The target is the beta-xylosidase C-terminal Concanavalin A-like domain-containing protein from Opitutaceae, possibly just one domain of it: MRQPLLHGIDLGSPLRGGRTTRTATGLELEAGGADIWGHRDECHFAFTPVDGNFEASVRIHALSMADVYTKAGLMLRASLAEGSAHVMLLSFGDNQPRNRNNGGLEFQSRAETDGPCAGIYPPQPLPPQPDFPVHFPHVWLKLVRAGATFTALASSDGRAWRTFCVHQQELPTQAYLGLAVTSHHPEQTVRATFDPLTLADPT

The starting binder is a nanobody: QVQLVESGGGLVQSGDSLRLSCTASGRLDTNTILGWYRQAPGKRRELVADISYFGRTYYADSVKGRFTISRDNTKDTVYLQMNSLKPEDTAVYYCNAELGHENKRYWGKGTQVTVSS

Computed backbone of the complex, before any changes:
């Protein structure tokens, strides 16, 4: 297992720029941007290049909110262009509207550069109790790549993992893996804090 | 639930302009993308333009430079200004609301636009 150094960049020229800061316990991302959705993204992305298959996991310690749709997660991008194809397992902020809907988690993808995004959820009935609760700092996300197959998993303790979804999408073997955060409000930033990203070859 | 009502269609000549309006009722929020799709006889429904709550726009290549989408969040209304109309723009135009993070789409009943040569 590795804990790579992540390099922070703003994607899509957000009105309020972000930054990546190393902390004693991991990373802090400050991020603006209107959204990660549609045909282009506005966010802060802290990343490392990757080659081929992997298993990546991270704990999200905290996420402040500028909007009920403020989001943070694990993303693999084909390129650093704002409209890049990508897959992402994300958490929204800890808030009642989102926690009542699939626990406040979402898997999303853009299949082709400059194309639209889609959201993918497990096939489950809506509340009263969501399967994937979001209560920081008890949110772990995992993304596993095996060729064109992506498995997204979540945990509330970092040990017991539940599959959120399995998704098929072609992406380049050489791609960019990291932590993406958008405030979902063009005029405000949020702060997200993470443990170090863990990267391994898949088992 | 979201309900959508279009207006502004009609019959015009090539080179004319039209402005479509669509008023949404129900639960809209900062996640809602409003847009216009069109369907010509014998063809698939295609995206024309959409606009996010905060004003980010997307246009199909076939309408770039001629059509302008705009949105008034105080009236929950989206507009499509269609300039330099061509016979190829003839279609039923449908208003759409996308709640992408919920995988929900809502459609209006459509408004006919006919462009004669």

The site is mostly target loops, carrying aromatic W37 and Y69, acidic D35 and D67, H39 and the H184–H185–P186 stretch, beside strand residues K71, E106 and G119. Numbering runs sequentially along each chain, and replacements are always in the binder. All structures and outcomes here are computed predictions, not measurements.

## Design 1

Problem: G100 in the binder's CDR3 loop only grazes target W37 and G119. Does G100L weaken or strengthen the predicted association?

Solution: It weakens it greatly, leaving no reliable pose. A branched, nonpolar side chain may fit poorly here.

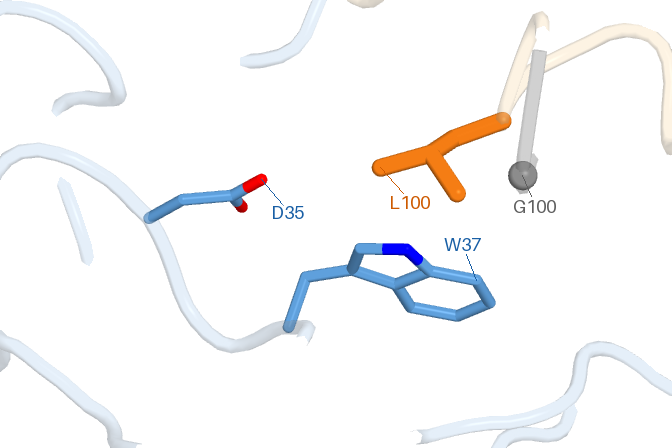
G100L is overlaid on the earlier pose near target D35 and W37, with the old residue gray, the new orange and the target blue. Dashes in these pictures mark polar contacts in a single prediction; a bond that most other predictions lack is treated as absent in the text.

## Design 2

Problem: Binder N31 in CDR1 rests on target Y69, while in CDR2, D50 brushes target H39 and Y58 leans on it. After N31D/D50E/Y58I, how well is the nanobody expected to bind?

Solution: Probably far less well. No dependable pose emerges, and no single replacement can be blamed.

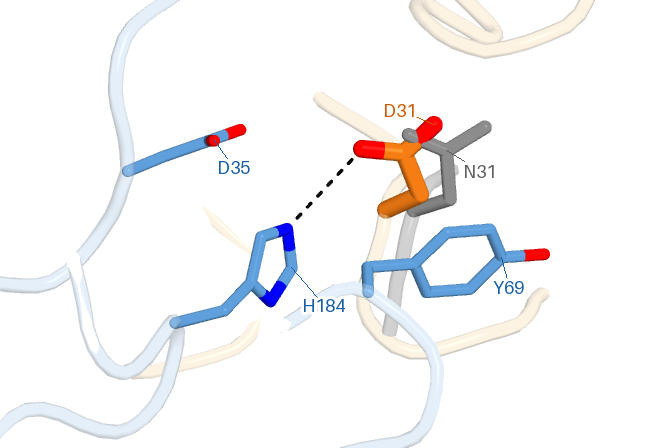
N31D is shown with target D35, Y69 and H184.

## Design 3

Problem: In CDR2, S52 has no steady partner, F54 covers target H184–P186, and R56 bonds to target E42 and the R40 backbone. How does S52G/F54Y/R56T stack up against the working design, still the starting sequence?

Solution: Behind it on predicted binding, with an uncertain pose. Losing the salt bridge to target E42 may contribute.

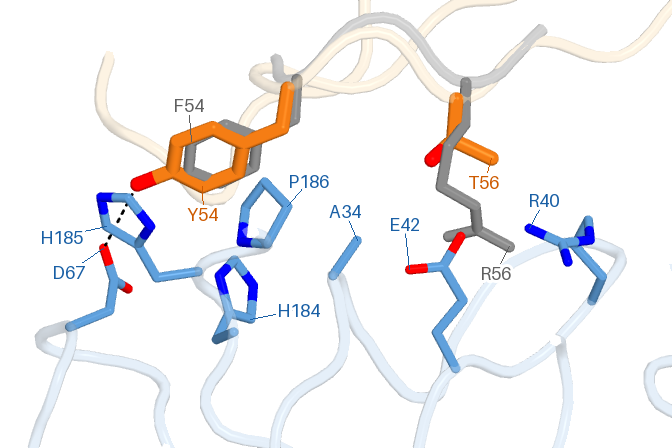
R56T and F54Y are shown with target R40, E42 and H184–P186.

## Design 4

Problem: Binder G100 still skims target W37 and G119. Does G100E weaken or strengthen the modelled association?

Solution: It strengthens it, and G100E joins the working design. The glutamate lies against target W37 and hydrogen-bonds to it and H184. These bonds apparently outweigh the nearby negative charge of target D35 and the loss of binder R56's salt bridge.

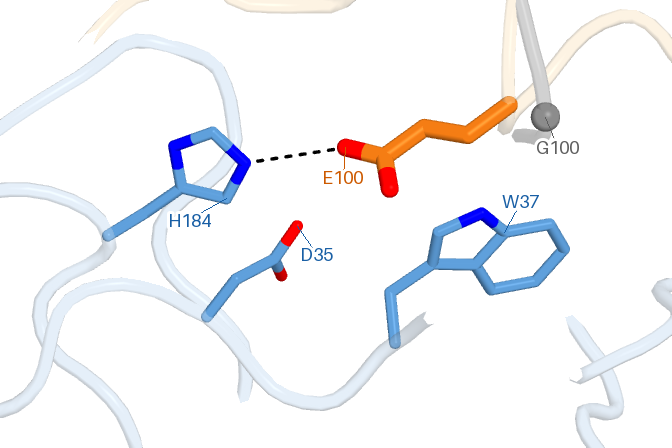
G100E is shown with target D35, W37 and H184.

## Design 5

Problem: In CDR3, E98 hydrogen-bonds to target W37, H101 contacts target Y69, F92 and E106, and N103 has no lasting contact. After E98R/H101E/N103T, how well is the nanobody predicted to bind?

Solution: Probably much less well, and its placement is unclear. Reversing the charge at 98 or putting an acid near target E106 could each hurt.

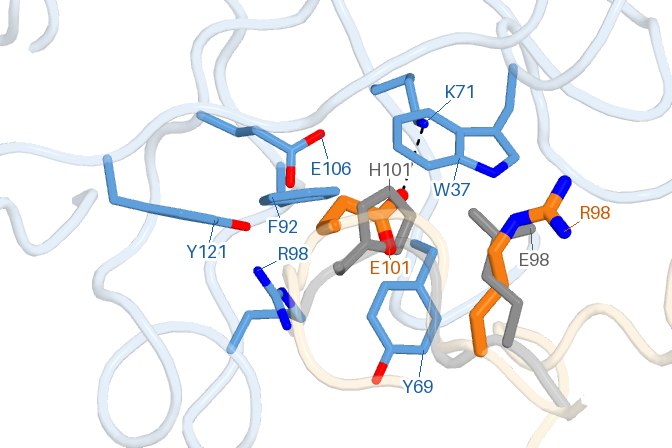
H101E and E98R are shown with target W37, Y69 and E106.

## Design 6

Problem: Binder H101 sits against target Y69, F92 and E106, hydrogen-bonding to the last. How does H101G compare with the working design?

Solution: It comes out ahead in predicted binding and is kept. Glycine makes only glancing contacts, but binder N31 gains a hydrogen bond to target Y69 and binder N103 settles onto target G119, although E100 loses its bond to target W37. Removing the side chain may let the loops seat better.

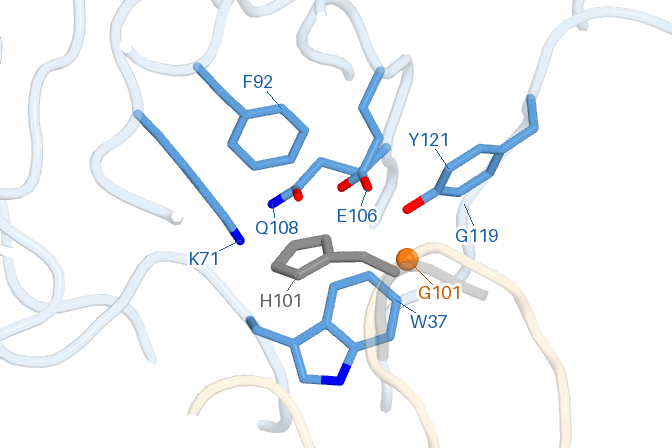
H101G is shown with target W37, F92, E106 and G119.

## Design 7

Problem: Binder S52 remains unpartnered, F54 rests on target H185 and P186, and R56 hydrogen-bonds to the target backbone at W37 and R40. Does S52K/F54Y/R56T weaken or strengthen the predicted association?

Solution: It strengthens it, and all three carry forward. K52 forms a salt bridge with target D35 and bonds to the W37 backbone. Y54 covers target H184–P186 and hydrogen-bonds to D67, while T56 meets target A34.

Design 3 shares two of these replacements, so lysine pairing with the acidic loop is a tempting explanation. However, binder positions 100 and 101 also differ, so its effect is not isolated.

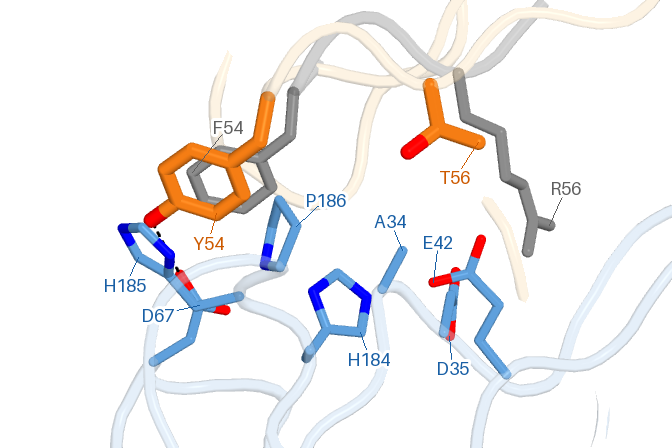
F54Y and R56T are shown with target A34, D67 and H184–P186.

## Design 8

Problem: Binder Y54 engages target D67 and H184–P186, E98 bonds to target W37, and G101 brushes that same tryptophan. After Y54L/E98Q/G101A, what binding should we expect?

Solution: Probably far weaker binding, with no settled pose. Losing tyrosine's ring and hydroxyl is one plausible cause, though either other replacement could matter.

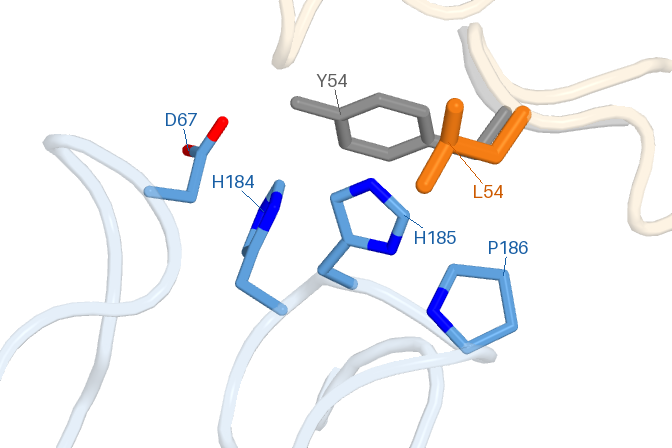
Y54L is overlaid on the earlier pose beside target D67 and H184–P186.

## Design 9

Problem: In CDR1, D29 and T30 hydrogen-bond to target Y69 and D67 respectively, while CDR3's E100 bonds to target H184. Where does D29K/T30S/E100Q stand against the working design?

Solution: Far behind in predicted binding. S30 keeps its bond, but K29 loses target Y69, Q100 trades target H184 for K71, E106 and Q108, and binder N103 leaves target G119. The new contacts apparently cannot make up for those lost.

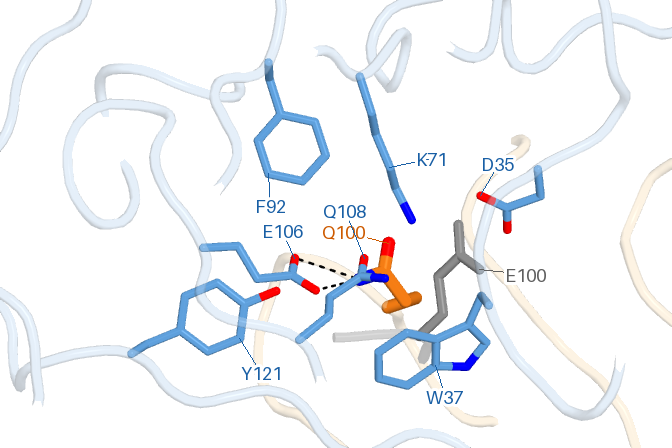
E100Q is shown with target W37, K71, E106 and Q108.

## Design 10

Problem: Binder Y54 lies across target H184–P186 and bonds to D67. Does Y54S weaken or strengthen the computed association?

Solution: It weakens it sharply, and no trustworthy pose remains. Serine keeps a hydroxyl, which suggests that the ring's surface and reach matter.

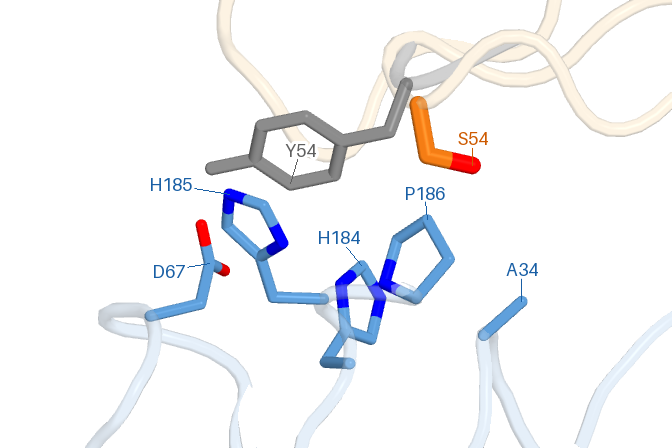
Y54S is overlaid on the earlier pose beside target D67 and H184–P186.

## Design 11

Problem: Binder Y58 leans against target H39. After Y58R, how well is the nanobody expected to bind?

Solution: Probably far less well, with its position unresolved. A flexible, positive side chain may be a poor substitute for a ring against histidine.

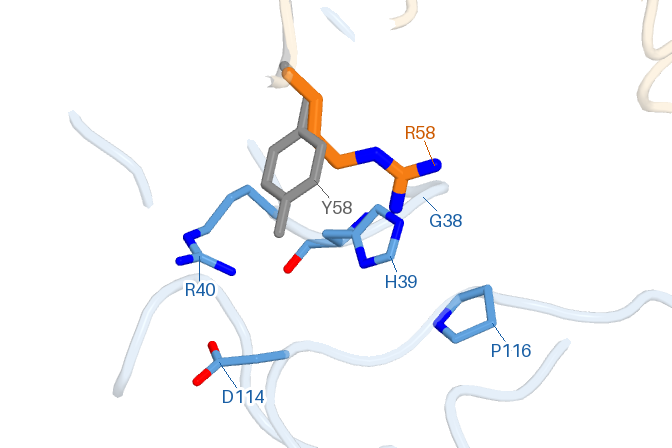
Y58R is overlaid on the earlier pose near target H39, R40 and D114.

## Design 12

Problem: Binder E100 touches target W37 and bonds to H184, close to acidic D35. How does E100F stack up against the working design?

Solution: Far behind on predicted binding, without a reliable pose. Like leucine earlier, phenylalanine has no side-chain hydrogen bonds to offer, suggesting that this spot needs polar chemistry.

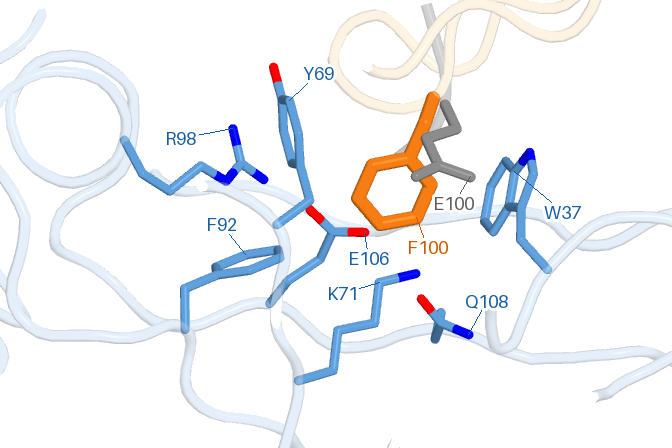
E100F is shown with target W37, Y69, K71 and F92.

## Design 13

Problem: Binder Y58 meets target H39, E100 meets target W37 and H184, and G101 skims the surface. Does Y58H/E100F/G101Y weaken or strengthen the predicted association?

Solution: It weakens it greatly, leaving the pose uncertain. E100F does that alone, so we learn little about the other two.

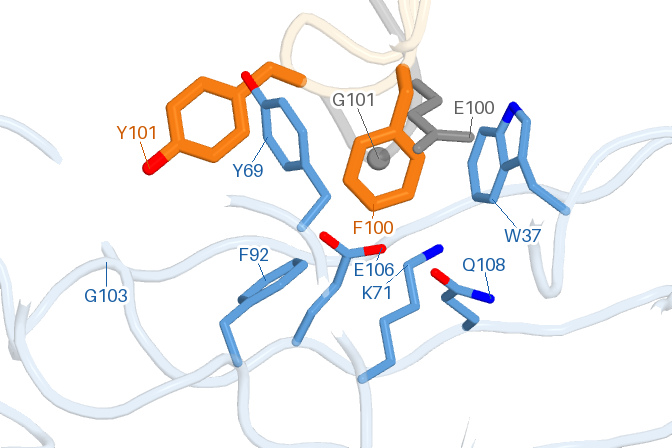
E100F and G101Y are shown with target W37, Y69, F92 and E106.

## Design 14

Problem: Binder G101 lightly touches target W37, E106, G119 and Y121. After G101D, how well is the nanobody predicted to bind?

Solution: Probably much less well. Aspartate gains a hydrogen bond to target Y69 and a salt bridge with target R98, so the contacts do not explain the drop. The loop may need glycine's small size or backbone freedom.

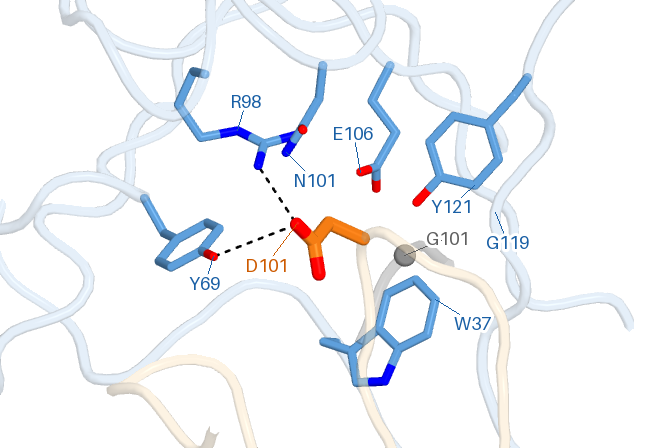
G101D is shown with target Y69, R98 and E106.

## Design 15

Problem: T57 in CDR2 has no consistent target contact. How does T57A compare with the working design?

Solution: Roughly level in predicted binding, so T57 stays. Alanine finds no partner either, which probably explains the indifference.

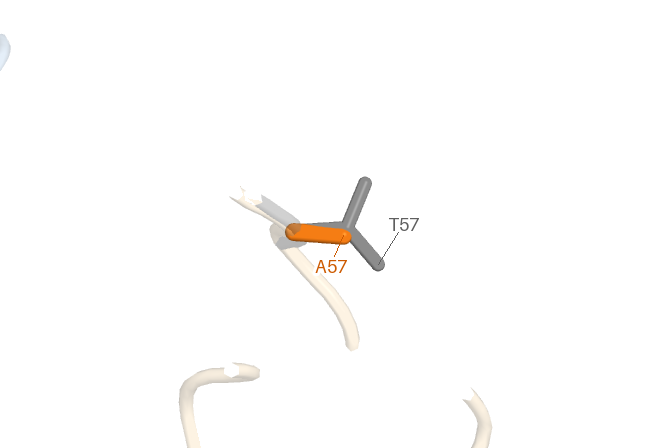
T57A is shown with no target residue close enough to draw.

## What the predictions favor

The best design is design 7, which carries S52K/F54Y/R56T/G100E/H101G and has a confidently modelled interface. It is predicted to bind far better than the starting nanobody.

Final sequence: QVQLVESGGGLVQSGDSLRLSCTASGRLDTNTILGWYRQAPGKRRELVADIKYYGTTYYADSVKGRFTISRDNTKDTVYLQMNSLKPEDTAVYYCNAELEGENKRYWGKGTQVTVSS

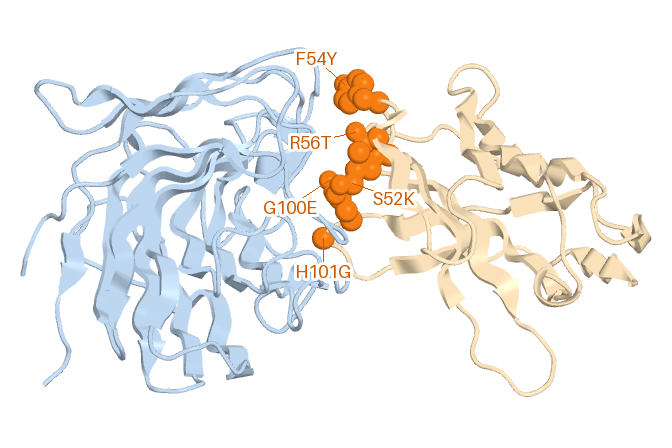
The final complex shows the target in pale blue and the binder in pale orange, with changed side chains as orange spheres.

In CDR3, the predictions favor glutamate at 100, reaching target W37 and H184, followed by glycine at 101. In CDR2, they favor tyrosines at 54 and 58 against the target's histidines, with lysine at 52 facing target D35 and threonine at 56, though those last two are supported only as part of a group.

Binder D29, T30, N31, E98 and N103 complete the interface against target Y69, D67, W37 and G119. These polar side chains seem worth keeping, although none is tested alone.

The predictions argue against hydrophobic residues at 100, histidine or aspartate at 101, and removing the ring at 54 or 58. They also warn against chasing contacts for their own sake: at 101, the favored residue hardly touches the target.